How can a small helical protein grip a surface that mixes aromatic rings, charged side chains and exposed backbone? It has to cover the greasy patches while finding partners for the polar groups it buries. Here the target is a DUF3793 family protein from Bacillota, and the binder is a 70-residue minibinder. Every structure and binding outcome below is computed rather than measured.

Target sequence: MSKKRFESLLANYCAPALKQCKYANMFHLPKNDNSIKILIQQYNQQLNSKGIFLILIEQEFQYTIYVYNSKLKDYISSNAVQNFLKSYHYPNTFELCIQELKKRLNTNNFPHEIGVFLGYPLDDVIGFIEHKPFYLVGDWKVYQNVNEAQKQFDLFKQTKEKMLNQIHLGYELAQII

Starting binder: NEDEEKEEFIEKAVEELVEKYGLDESEKKRLEILLRNTLKMIEAERFGFGEEAVDQAADIAEEFAESLKK

Each variant is built on the template, the best design so far, and compared with it. All mutations are in the binder.

Is there any binding penalty from Q56D + E63R?

Result: Yes, a penalty is predicted. In the template's helix 3, Gln56 lies against target Tyr13, while Glu63 touches target Pro30 and forms a salt bridge with Arg5. Arginine at 63 might repel Arg5, but the variant has no reliable pose, and neither mutation can be singled out.

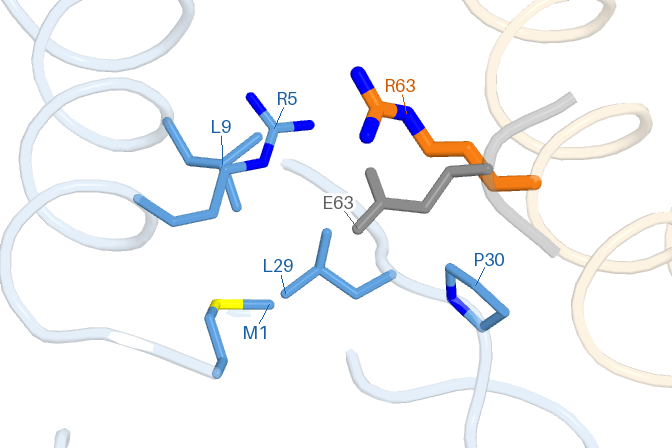
E63R near target Arg5, Leu9 and Pro30, with the old side chain gray, the new one orange and target residues blue. Dashes in these pictures mark polar contacts in a single prediction; some don't hold up in repeat predictions, and the text doesn't count them.

What does T38L + E45A + Q56M do to affinity?

Result: It sharply lowers predicted affinity. In the template's helix 2, Thr38 hydrogen-bonds to target Gln62, and Glu45 rests on target Met26 and Leu118 while its backbone bonds to Tyr120. Leucine cannot replace the threonine hydroxyl, and alanine has little reach, though the uncertain pose leaves the cause open.

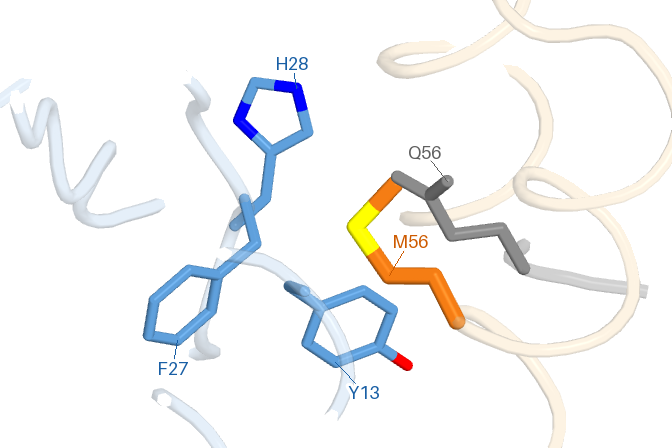
Q56M beside target Tyr13, Phe27 and His28.

If the binder carried L34V + E45S, would binding get stronger?

Result: No, it is expected to weaken. Leu34, in helix 2, only grazes target Phe61 and Gln62. Serine at 45 is probably too short to cover Met26 and Leu118, but no dependable pose confirms this.

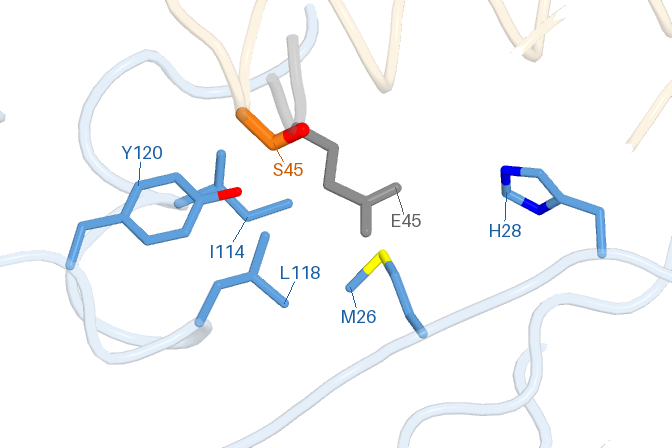
E45S near target Met26, Leu118 and Tyr120.

How would you characterise the impact of M41R on the bound state?

Result: The modelled bound state is destabilised. Met41, in helix 2, nestles against target His28, Gln59 and Phe110. The variant's placement is uncertain, but burying a charge in this partly aromatic site is plausibly costly.

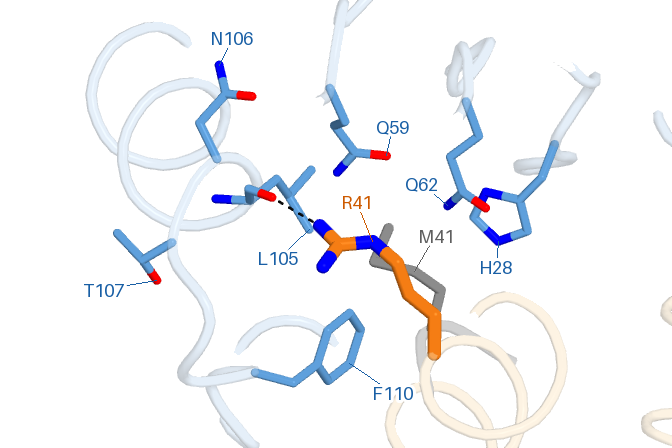
M41R among target His28, Gln59 and Phe110.

What do you predict for target engagement with E45G + Q56K?

Result: Probably much weaker engagement. Glycine removes the side chain that covers target Met26 and Leu118 and may loosen helix 2, while lysine adds a charge where Gln56 meets target Tyr13. No convincing pose emerges, so either could be responsible.

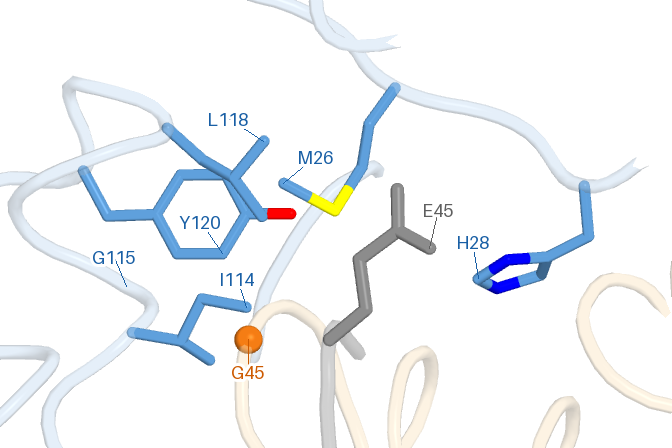
E45G near target Met26, His28 and Leu118.

Does I42H + F47Y + F64Y carry a binding penalty?

Result: None is predicted, and no bonus either, so the template stands. His42 in helix 2 still touches target His28, and Tyr64 in helix 3 still touches Pro30. In the binder's loop, Tyr47 keeps phenylalanine's contacts with target Tyr120, Val125, Phe128 and Lys141, trading Gly115 and Trp140 for a hydrogen bond to the His112 backbone. These changes may offset one another.

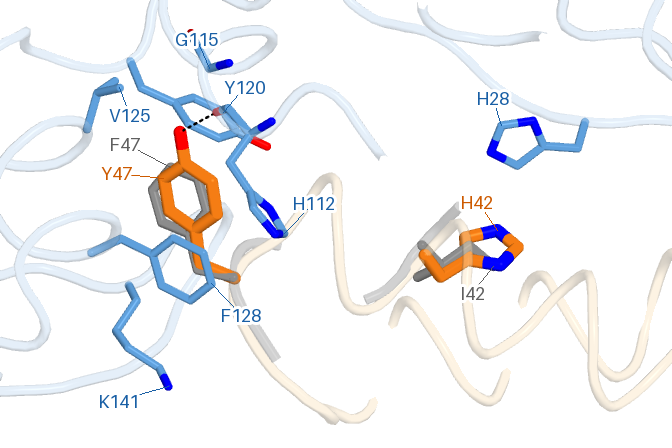
F47Y and I42H with target His28, His112, Tyr120 and Phe128.

Tell me what I33E + I60L does to affinity.

Result: It raises predicted affinity, and this variant becomes the template. Glu33, in helix 2, leans on target Phe61 as isoleucine does, and binder Asn37 joins it. Leu60, in helix 3, adds target Leu29 to its contacts with His28 and Pro30. Leucine's shape may fit better, although the mutations are not tested separately.

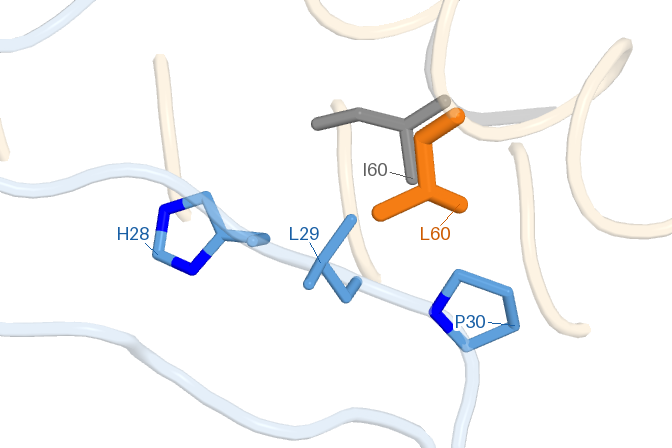
I60L against target His28, Leu29 and Pro30.

Would the binder hold more tightly with Q56H?

Result: No, predicted binding weakens greatly. Histidine touches target Tyr13 and Phe27 just as glutamine does, and binder Glu45 slips off Phe110. So small a change in contacts does not explain so large a loss.

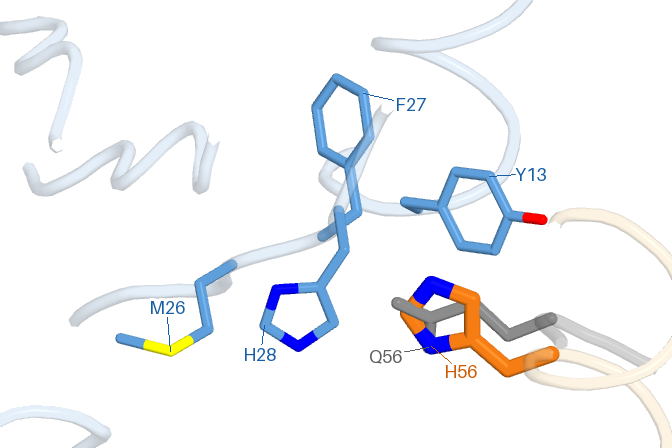
Q56H beside target Tyr13, Phe27 and His28.

How does L34M + D55E affect the bound state?

Result: The bound state is destabilised in the model. Met34 keeps leucine's contact with target Phe61, while position 55 in helix 3 loses its faint touch on Tyr13. Elsewhere, binder Arg46 and Asp59 lose hydrogen bonds to target Gly138 and Tyr13, and binder Glu33 nears target Glu60, a like charge. The cost may therefore be indirect.

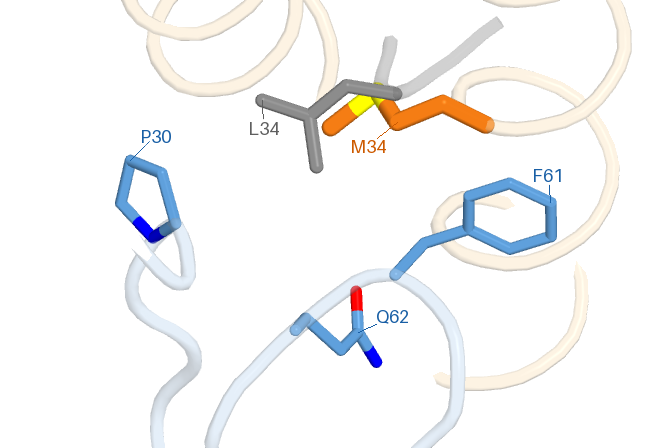
L34M near target Pro30, Phe61 and Gln62.

Predict the consequence of E63M for target engagement.

Result: Probably stronger engagement, and Met63 enters the template. It gives up the salt bridge with target Arg5, keeps Pro30 and reaches Leu9 and Leu29. Covering this nonpolar patch appears to be worth more than the ion pair.

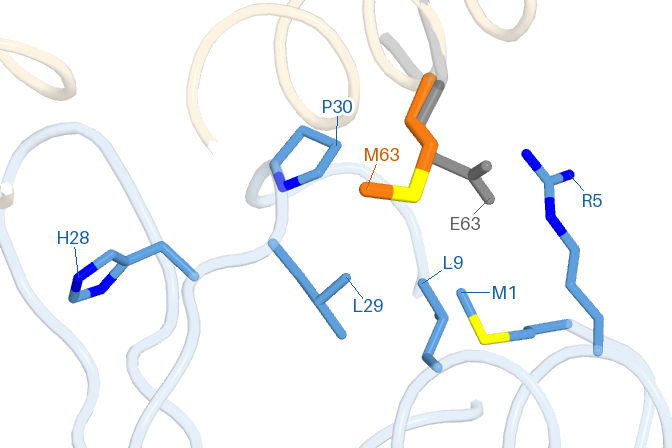
E63M among target Arg5, Leu9, Leu29 and Pro30.

Any binding penalty from V18T + A44I?

Result: Yes, the model predicts one. Position 18, in helix 1, makes no lasting target contact either way. Ile44, in helix 2, extends alanine's contact with target Phe110 to His112, but binder Arg46 lets go of Gly138 and Asp139. That loss, or the polar threonine's effect on the binder's fold, could be the cause.

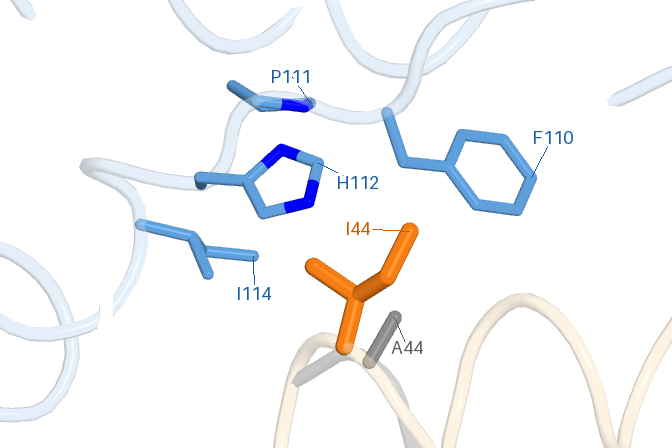
A44I beside target Phe110 and His112.

What happens to affinity with E45Q + F47Q + Q56H?

Result: Predicted affinity falls steeply. Gln45 preserves glutamate's contacts, including a hydrogen bond to target His28, and His56 adds packing against that residue. Gln47 keeps its backbone bond to target Lys141 but loses packing against Val125 and Lys141. A polar amide probably fills this hydrophobic pocket poorly, though Q56H alone is already costly on a similar template.

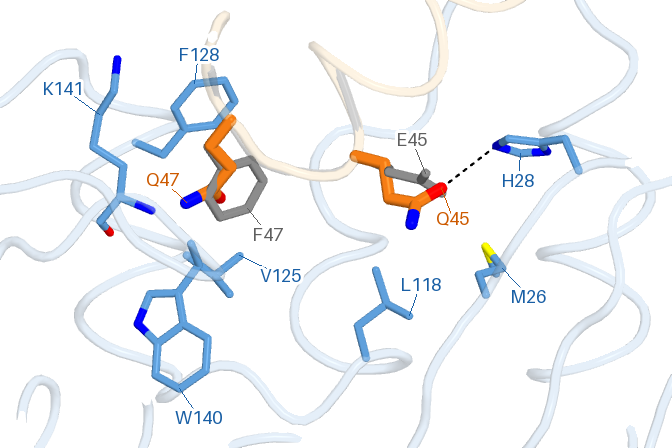
F47Q and E45Q with target Met26, His28, Val125 and Phe128.

If the binder carried E45Q + R46Y, would binding strengthen?

Result: Yes, predicted binding gets much stronger, and both mutations join the template. Gln45 leaves target Phe110, keeps its bonds to His28 and Tyr120, and adds one to the Met26 backbone. Unlike a carboxylate, its amide can donate a hydrogen bond, which may suit this site. Tyr46, also in helix 2, rests on target Asp139 but lacks arginine's bond to the Gly138 backbone. Neither mutation can take sole credit.

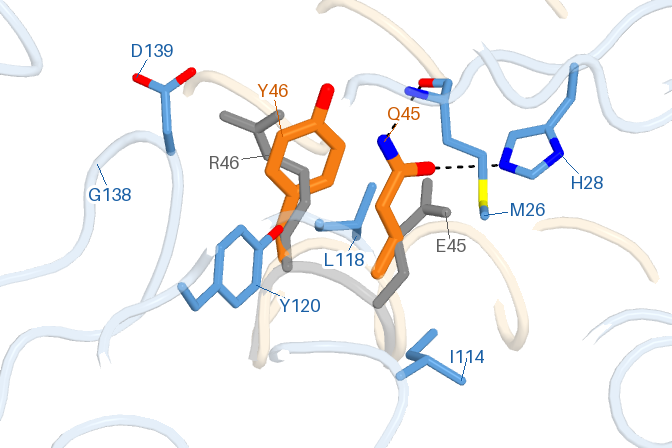
E45Q and R46Y with target Met26, His28, Gly138 and Asp139.

How would you describe the impact of Y46I + F64N on the bound state?

Result: The computed bound state is strongly destabilised. Ile46 merely brushes target Asp139 and its neighbours, while Asn64 still meets Pro30 with a smaller, polar side chain. Binder Gln56 also loses a hydrogen bond to His28. The loss of either aromatic ring could matter.

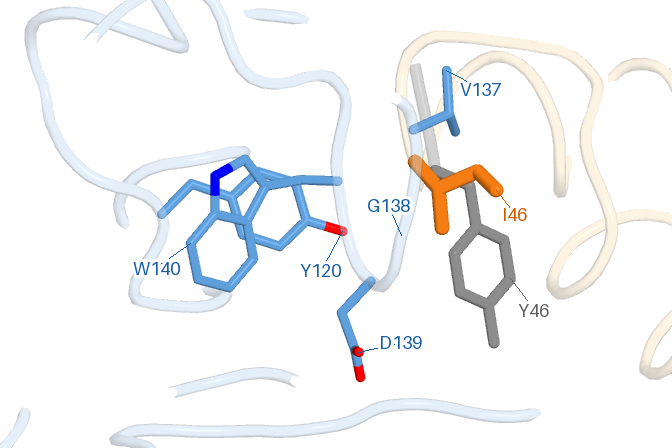
Y46I near target Tyr120, Asp139 and Trp140.

What do you expect L34F to do to target engagement?

Result: Probably no real change, and the template keeps Leu34. Phenylalanine touches target Pro30 in place of Phe61, apparently exchanging one nonpolar contact for another of similar value.

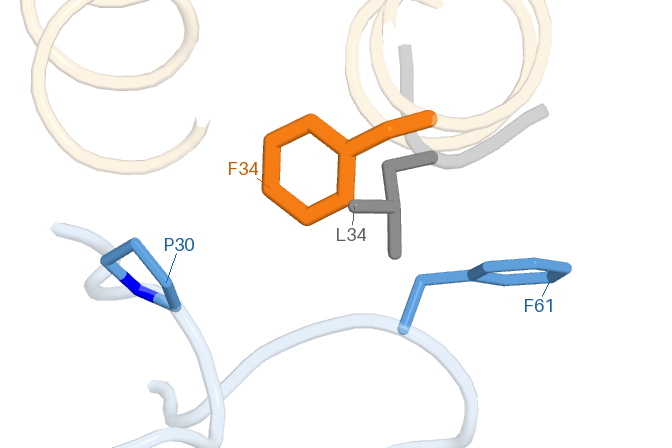
L34F near target Pro30 and Phe61.

Is there a binding penalty from A44I + E52K + Q56H?

Result: None; a bonus is predicted, and all three are kept. In helix 3, Lys52 turns glutamate's like-charge encounter with target Asp139 into a salt bridge, while binder Tyr46 leaves that residue. Ile44 touches target Phe110 and His112. His56 lies against Tyr13, Phe27 and His28 but lacks glutamine's hydrogen bonds. Since A44I and Q56H each appear in earlier losing variants, the charge reversal is the likeliest benefit, though the changed template may also matter.

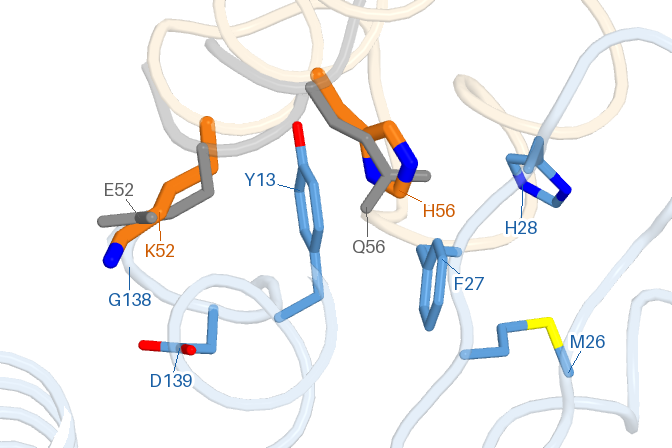
Q56H and E52K with target Tyr13, Phe27, His28 and Asp139.

This variant is the best overall, with a confidently modelled interface and far better predicted binding than the start. It carries I33E + A44I + E45Q + R46Y + E52K + Q56H + I60L + E63M.

Final binder: NEDEEKEEFIEKAVEELVEKYGLDESEKKRLEELLRNTLKMIEIQYFGFGEKAVDHAADLAEMFAESLKK

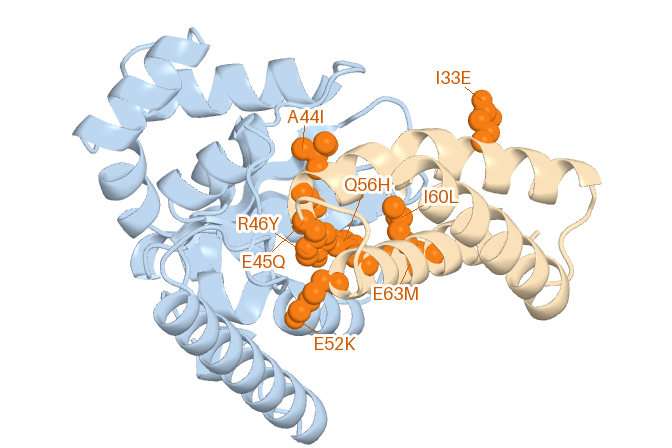
The whole final complex, with the target pale blue, the binder pale orange and side chains that differ from the start as orange spheres.

For this target, the predictions favor an interface carried by helices 2 and 3 and the loop between them. Binder position 47 suits an aromatic ring among target Tyr120, Val125 and Phe128. Position 45 suits glutamine, which bonds to target Met26 and His28, and it performs well with tyrosine at 46. Nonpolar side chains fit at 41, against target His28 and Phe110, and at 60, 63 and 64, along target Leu29 and Pro30. A positive charge at 52 complements target Asp139, while position 34 tolerates leucine or phenylalanine.

The predictions disfavor arginine at 41 and, on the evidence of combined mutations only, short side chains at 45, glutamine at 47, arginine at 63 and removing the rings at 46 and 64 together. Histidine at 56 calls for caution, since it is predicted to do poorly alone despite its place in the final design.